# Designing an antibody against a DUF6883 protein

The target is a DUF6883 domain-containing protein from Pseudomonadota, possibly just one domain of it. The site spans helices, strands and loops, and the binder is an antibody Fv with heavy (HC) and light (LC) variable domains.

Target sequence: MIGSRVPFRNVLVPHEKIVHYLLDLAHPDGGSKATFFSAPGFRPDDPKALADALLERVATNPVVSIRHGRSGAQLAVEGRMPMPDGTSRNVLSVLRHQETGDGVFVTAYPQS

Starting design: VH: EVQLVQSGAEVKKPGSSVKVSCKASGGSDDDFTISWVRQAPGQGLEWMGGIDVIIGTTNYAQKFQGRVTITADESTSTAYMELSSLRSEDTAVYYCARREFDENDEESWGQGTLVTVSS VL: NFMLTQPHSVSESPGKTVTISCTRSSGDIKESSVYWYQQRPGSAPTTVIYRWTNRSSGVPDRFSGSIDSSSNSASLTISGLKTEDEADYYCQSSQRGKPIRVFGGGTKLTVL

Backbone model:
Amino acid sequence: MIGSRVPFRNVLVPHEKIVHYLLDLAHPDGGSKATFFSAPGFRPDDPKALADALLERVATNPVVSIRHGRSGAQLAVEGRMPMPDGTSRNVLSVLRHQETGDGVFVTAYPQS
Amino acid sequence: EVQLVQSGAEVKKPGSSVKVSCKASGGSDDDFTISWVRQAPGQGLEWMGGIDVIIGTTNYAQKFQGRVTITADESTSTAYMELSSLRSEDTAVYYCARREFDENDEESWGQGTLVTVSS
Amino acid sequence: NFMLTQPHSVSESPGKTVTISCTRSSGDIKESSVYWYQQRPGSAPTTVIYRWTNRSSGVPDRFSGSIDSSSNSASLTISGLKTEDEADYYCQSSQRGKPIRVFGGGTKLTVL
Repeated sequence: MIGSRVPFRNVLVPHEKIVHYLLDLAHPDGGSKATFFSAPGFRPDDPKALADALLERVATNPVVSIRHGRSGAQLAVEGRMPMPDGTSRNVLSVLRHQETGDGVFVTAYPQS
Repeated sequence: EVQLVQSGAEVKKPGSSVKVSCKASGGSDDDFTISWVRQAPGQGLEWMGGIDVIIGTTNYAQKFQGRVTITADESTSTAYMELSSLRSEDTAVYYCARREFDENDEESWGQGTLVTVSS
Repeated sequence: NFMLTQPHSVSESPGKTVTISCTRSSGDIKESSVYWYQQRPGSAPTTVIYRWTNRSSGVPDRFSGSIDSSSNSASLTISGLKTEDEADYYCQSSQRGKPIRVFGGGTKLTVL
């Protein structure tokens, strides 16, 4: 599985994850991630732009690591993400399994 | 519903270290943080630092930078806080707290661990 | 850097209403989410308000959070006071885009 694409039929990016976490500069625990995505132009009033960018990374980049948590496997996908300001940044995305065979987006953060 | 159980009380000498554990049962598959907060006798709450358990990123309050190490072991659902170079002023109850990155910011606190630093 | 200032103590009779203030010394009170915690004697804290105004699960609707931009403060209001509300109350916030937590000094509520 490492070196391959994720095995999910569908990948879900919860709206609340984007607006209350990944793009929420006011969130005291997630604020550094929000700073990373907001600085090159992702905005909370256009959450679809970030959701689509995350889905594209998962569709096109290989799994780089697997962790086994209490509720099953978590897959990390790493790759370059084009930003709204025209730059490209390295992003690591984490997804978890669901019993349905779908993947659910857990988090994303900069990878230097 | 998440339950957090911390390790038992400790008595330590100045200059030593303490490592407190925080074991979770239950909880969602979502992202979350574990924070460590202490409370000296008769005093308020003081944030020491936290960890995003999924990615392993830690953040420490400036006051504790260099003395505190926060880690997590996902296989045992246990987080740890180690405080080194203990002084009498470090006598406190040490709490772990888990906040879910969900729409409700669901948060659970451990029962607290008394650490007493005396000669 | 900033501080959150709370009154040291407040008291009121059962059935009445109290408001506990949390004033931010620098930066905007809206720049980072405000959380409120209740700590009964001998017990761990519990969250009562998240993200400025939202009640945590199981918290009675007589607890409410509010924001006053003109005084740069947040407030916890407890109506219909009960003797079990006697506790220490802490506010907590951060800085925009930062993964840190700062607590207020705490307020001892006495129900007479």

All structures and effects on binding here are computational predictions, not measurements. Numbering is sequential along each chain, and residues without HC or LC belong to the target. Each candidate is made from and compared with the reference, the best design so far.

## LC CDR3 and HC CDR2

LC Gly97 hydrogen-bonds through its backbone to target Leu25, Ser32 and Thr35. Is predicted binding lower or higher after LC Gly97→Lys?

Result: Lower. Lysine loses those bonds and only grazes target Ser32, while LC Ile100 loses its backbone bond to Pro28. A side chain probably disturbs the loop's close approach.

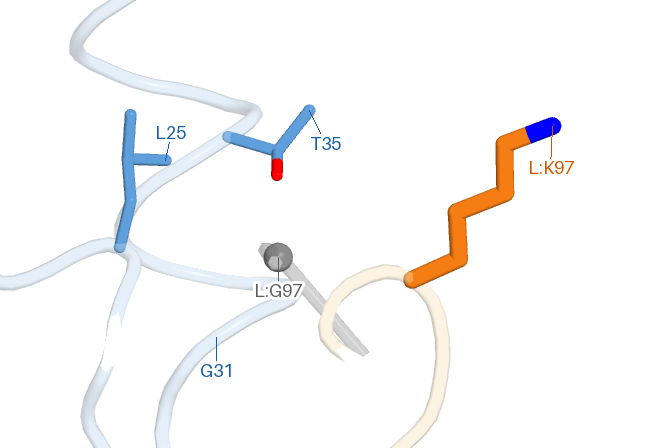
LC Gly97→Lys is shown with target Leu25, Gly31 and Thr35 in blue, the old residue in gray and the new in orange. These views use one predicted model apiece and draw its polar contacts as dashes; a bond that most other predictions lack is treated as absent in the text.

HC Ile55 rests against target Lys33 and Tyr109. Does HC Ile55→Glu bring stronger predicted binding than the reference?

Result: Yes, far stronger, and this candidate becomes the reference. Glutamate keeps the Tyr109 contact and forms a salt bridge with Lys33. Neighboring HC Ile54 gains packing against Thr107 but loses a backbone bond to Arg67. A negative charge likely suits this lysine-bearing patch.

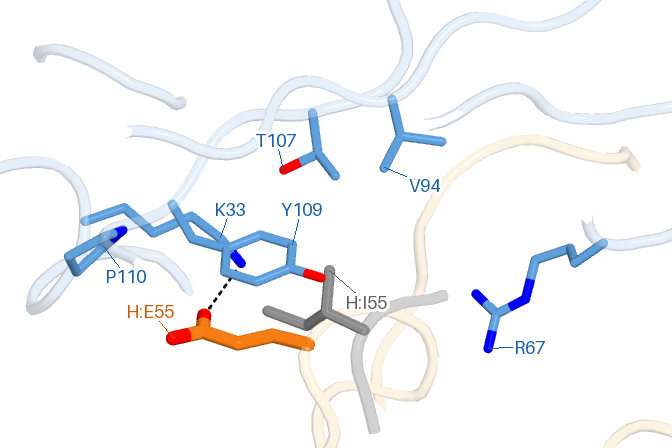
HC Ile55→Glu is shown with target Lys33, Arg67, Thr107 and Tyr109.

LC Arg96 lies against target Leu25. Does predicted binding rise after LC Arg96→Lys?

Result: No, it falls. Lysine keeps the charge but finds no lasting contact, and hydrogen bonds to Ala26 and Pro28 disappear elsewhere. Contact with Leu25 seems to matter more than charge.

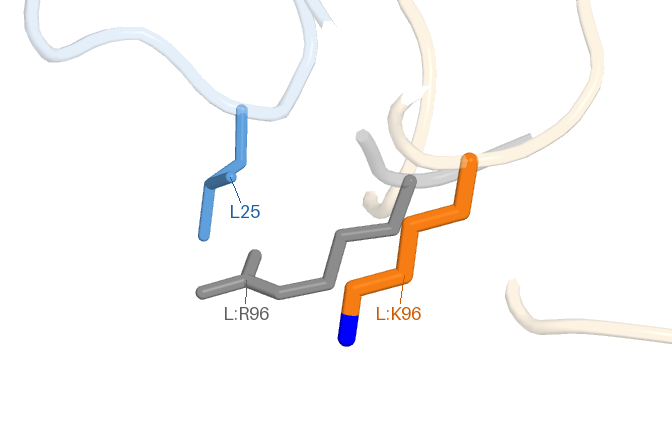
LC Arg96→Lys is shown beside target Leu25.

In the current reference, the LC Gly97 backbone bonds to target Leu25 and Thr35. Is predicted binding lower or higher after LC Gly97→Asn?

Result: Lower. Asparagine touches and hydrogen-bonds to Thr35, but the backbone bond to Leu25 is gone, as are heavy-chain bonds to Lys17 and Thr107. The new contact apparently cannot repay these losses.

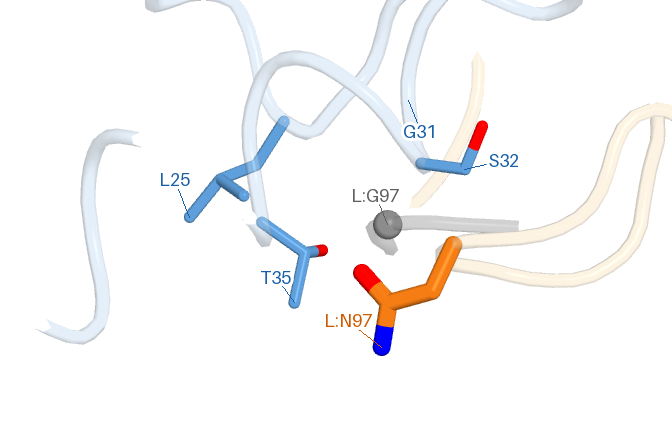
LC Gly97→Asn is shown with target Leu25, Gly31, Ser32 and Thr35.

## Both CDR3 loops and the Lys33 patch

HC Phe101 sits against target Tyr21, His27, Asp29 and Gly30, with its backbone bonded to Lys17. Does HC Phe101→Leu strengthen predicted binding?

Result: No, it weakens. Leucine retains only the Tyr21 and Asp29 contacts. The likely cost is losing the Lys17 bond and some packing, with a side chain that offers no hydrogen bond in return.

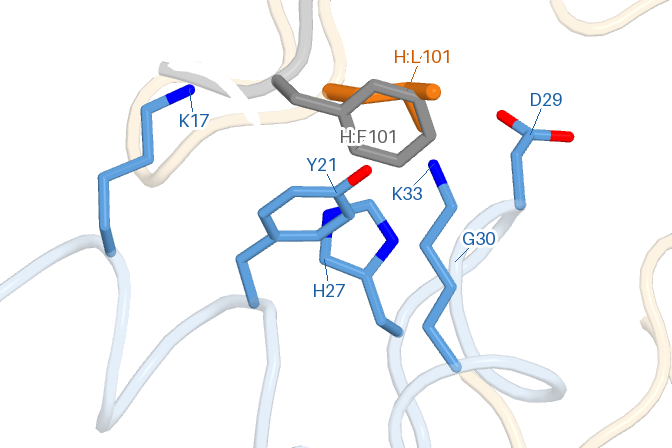
HC Phe101→Leu is shown with target Lys17, Tyr21, His27 and Asp29.

LC Gly97 still holds target Leu25 and Thr35 through its backbone. Does modelled binding rise after LC Gly97→Leu?

Result: No, it falls. Leucine leans on Leu25 but gives up the backbone bonds. Charged, polar and hydrophobic replacements all fare worse, suggesting that this loop depends on glycine's small size or backbone freedom.

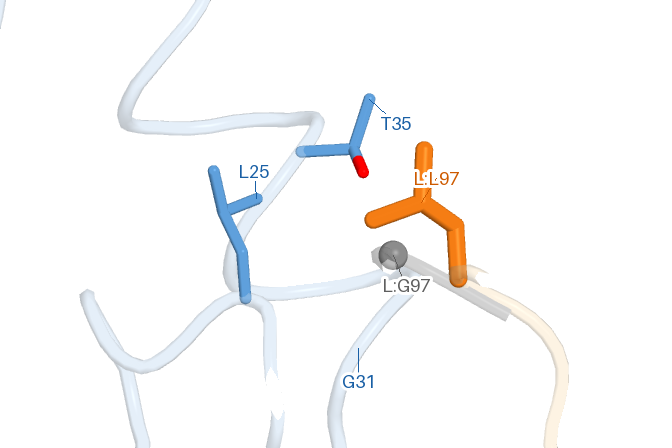
LC Gly97→Leu is shown with target Leu25, Gly31 and Thr35.

HC Glu55 pairs with target Lys33 and touches Tyr109. Is predicted binding lower or higher after HC Glu55→Phe?

Result: Far lower. The ring spreads across Lys33, Leu92, Thr107, Ala108 and Tyr109, but cannot form a salt bridge. Covering a lysine without balancing its charge probably costs more than the broader packing earns.

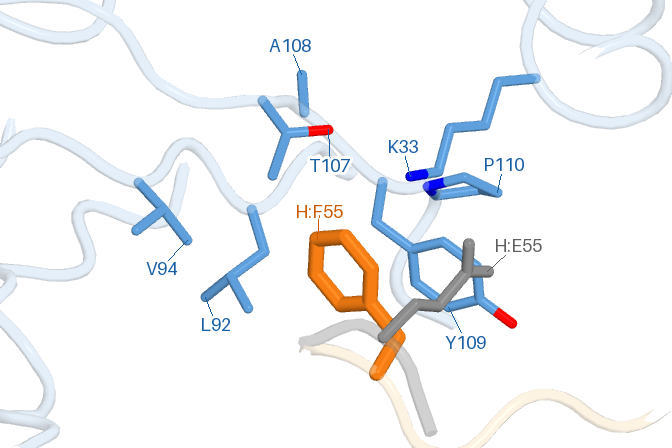
HC Glu55→Phe is shown with target Lys33, Leu92, Thr107, Ala108 and Tyr109.

## The CDR1 loops and the Lys17 helix

LC Glu31 only brushes target Leu25 and Ala26. Does LC Glu31→Asp bring stronger predicted binding?

Result: No; it roughly matches the reference, which stays. Aspartate makes the same faint contacts. Although some bonds shift elsewhere, shortening this peripheral acid seems to matter little.

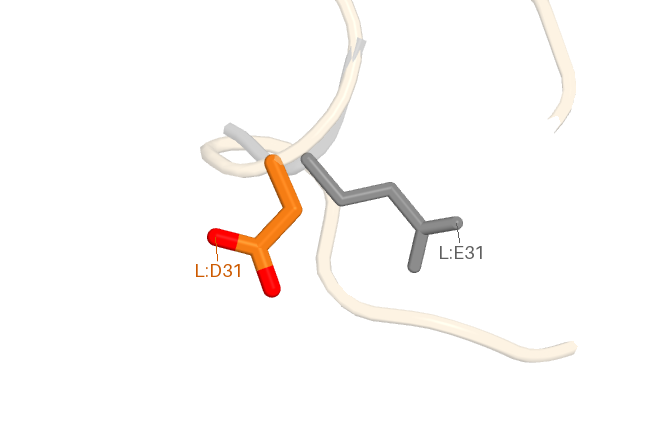
LC Glu31→Asp is shown with no target residue near enough to draw.

HC Asp30 forms a salt bridge with target Lys17. Does computed binding rise after HC Asp30→Met?

Result: No, it falls. Methionine settles against Gln74 instead, while neighboring HC Asp29 loses packing and HC Asp31 loses its bond to Thr107. Removing the charge pair plausibly loosens the loop.

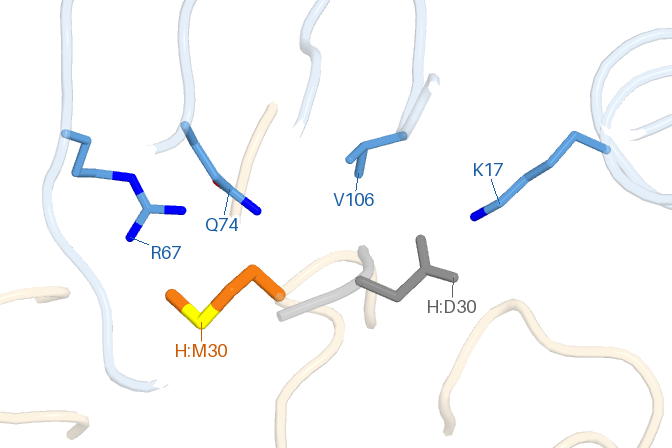
HC Asp30→Met is shown with target Lys17, Arg67, Gln74 and Val106.

HC Phe101 still contacts target Tyr21, His27, Asp29 and Gly30 and bonds to Lys17. Is predicted binding lower or higher after HC Phe101→Asn?

Result: Higher, and this candidate becomes the reference. Asparagine keeps the Lys17 backbone bond and the Tyr21 packing, and adds a hydrogen bond to Tyr21. HC CDR1 also trades contacts, gaining a salt bridge from HC Asp31 to Lys17. Since similarly sized leucine fares worse, the polar amide is the likely advantage.

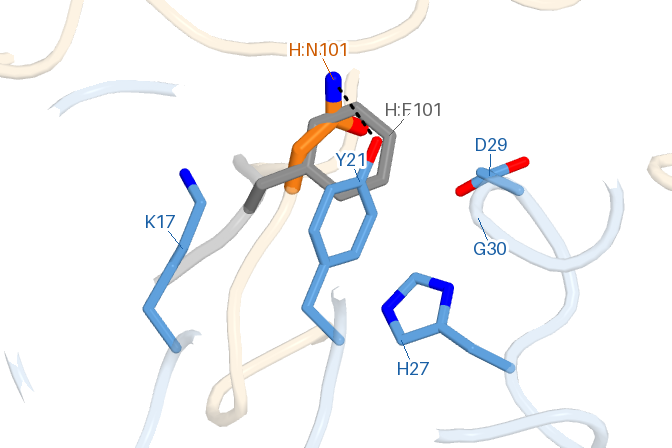
HC Phe101→Asn is shown with target Lys17, Tyr21, His27 and Asp29.

## The light chain along the Leu25–Pro28 loop

LC Ser32 now only skims target Ala26. Does LC Ser32→Thr strengthen predicted binding?

Result: No; it is about level with the reference, and the edit is dropped. Threonine skims Ala26 too, so its extra methyl group apparently finds little to grip.

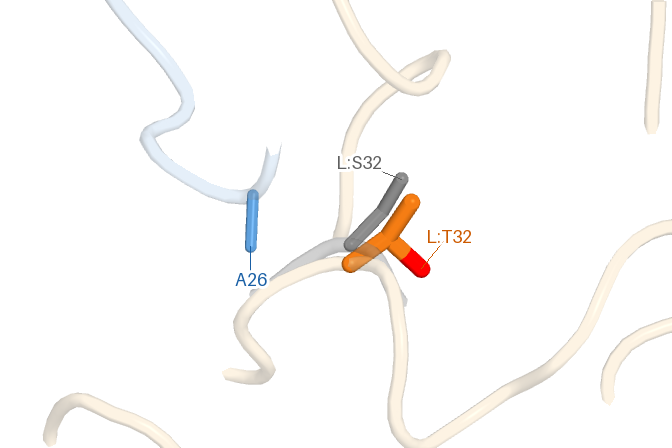
LC Ser32→Thr is shown beside target Ala26.

LC Arg96 continues to rest on target Leu25. Does predicted binding rise after LC Arg96→Leu?

Result: No, it stays essentially flat, and arginine remains. Leucine preserves the Leu25 contact that lysine loses, supporting the idea that this position supplies packing and needs no charge.

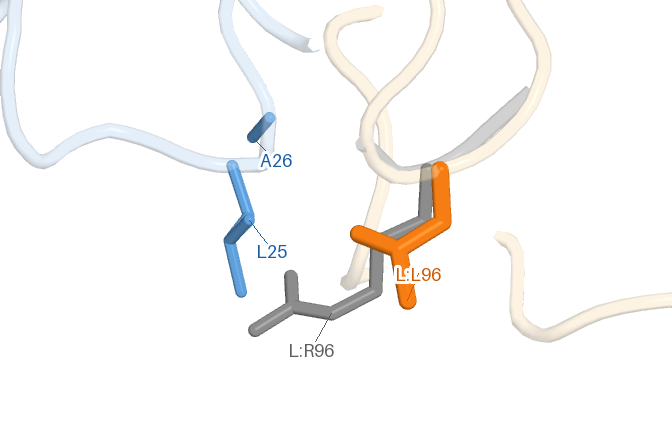
LC Arg96→Leu is shown with target Leu25 and Ala26.

LC Tyr35 sits against target Pro28. Is modelled binding lower or higher after LC Tyr35→Asp?

Result: Neither; it is essentially the same, and tyrosine stays. Aspartate makes no stable target contact. Either the ring contributes little or accompanying shifts in HC CDR1 offset its loss; the contacts do not settle which.

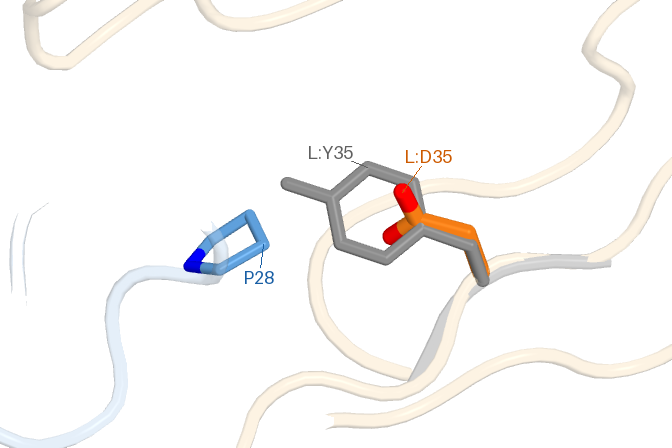
LC Tyr35→Asp is shown beside target Pro28.

## Along HC CDR1

HC Gly27 scarcely reaches target Arg70. Does HC Gly27→Thr bring stronger predicted binding?

Result: No; it roughly matches the reference, which is kept. Threonine has no consistent target partner, probably because this position lies at the rim.

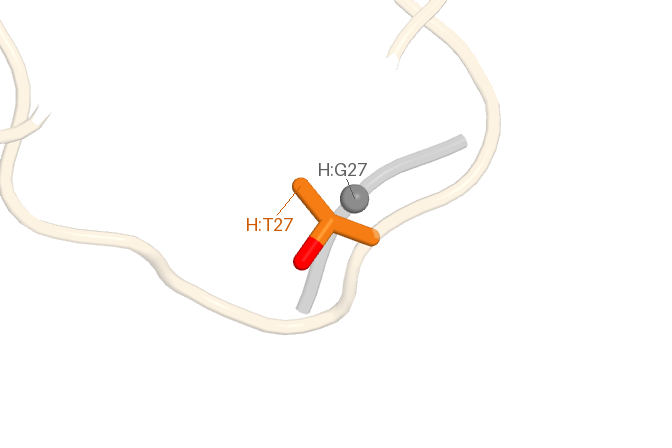
HC Gly27→Thr is shown with no target residue near enough to draw.

HC Asp31 forms a salt bridge with target Lys17 and nestles against Val106 and Thr107. Does predicted binding rise after HC Asp31→Gly?

Result: No, it falls sharply, so aspartate stays. Glycine keeps only a faint touch on Val106. Losing charge pairing and packing together, perhaps with added loop flexibility, appears to outweigh salt bridges gained elsewhere.

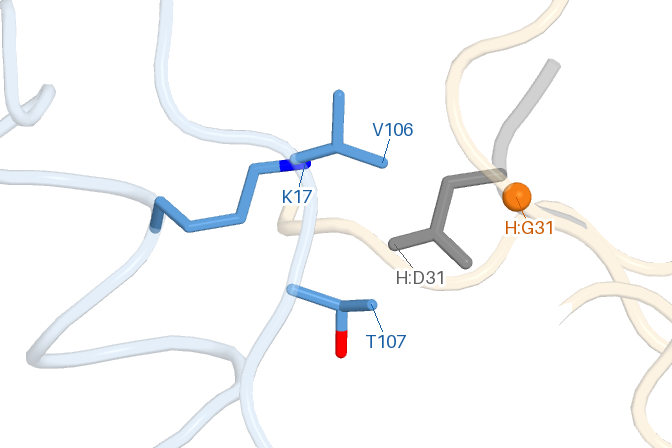
HC Asp31→Gly is shown with target Lys17, Val106 and Thr107.

## The whole interface

The best design carries HC Ile55→Glu/Phe101→Asn. It is predicted to bind far better than the start, and its interface is modelled with confidence.

Final design: VH: EVQLVQSGAEVKKPGSSVKVSCKASGGSDDDFTISWVRQAPGQGLEWMGGIDVIEGTTNYAQKFQGRVTITADESTSTAYMELSSLRSEDTAVYYCARRENDENDEESWGQGTLVTVSS VL: NFMLTQPHSVSESPGKTVTISCTRSSGDIKESSVYWYQQRPGSAPTTVIYRWTNRSSGVPDRFSGSIDSSSNSASLTISGLKTEDEADYYCQSSQRGKPIRVFGGGTKLTVL

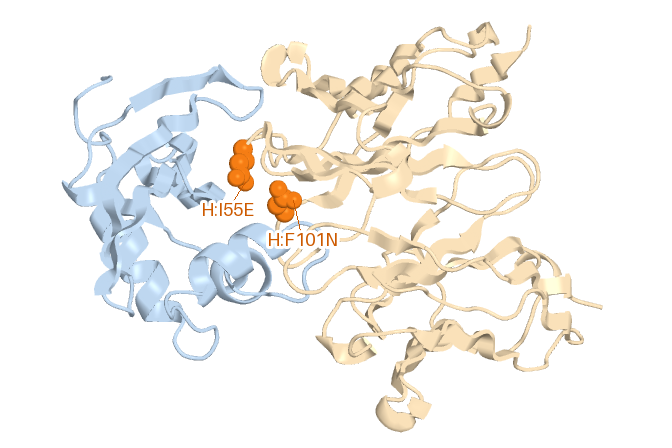
The final complex is shown with the target in pale blue, the binder in pale orange and the side chains from HC Ile55→Glu/Phe101→Asn as orange spheres.

The predictions favor acidic heavy-chain residues facing the target's lysines: HC Asp30 and HC Asp31 near Lys17, and HC Glu55 near Lys33. In the final model HC Glu55 touches Tyr109 while HC Asp52 holds the Lys33 salt bridge, so the glutamate's benefit may reflect general charge matching. At HC position 101, they favor a small polar side chain that hydrogen-bonds to Tyr21. HC Arg99 and LC Arg101 pair with target Asp29, though no candidate tests them.

On the light chain, the predictions favor glycine at LC position 97 and a side chain that reaches Leu25 at LC position 96. The edits tried at LC positions 31, 32 and 35 and HC position 27 make little difference. The changes to avoid, by these predictions, are adding a side chain at LC Gly97, stripping away that of HC Asp31, and trading the acids near Lys17 and Lys33 for hydrophobic bulk.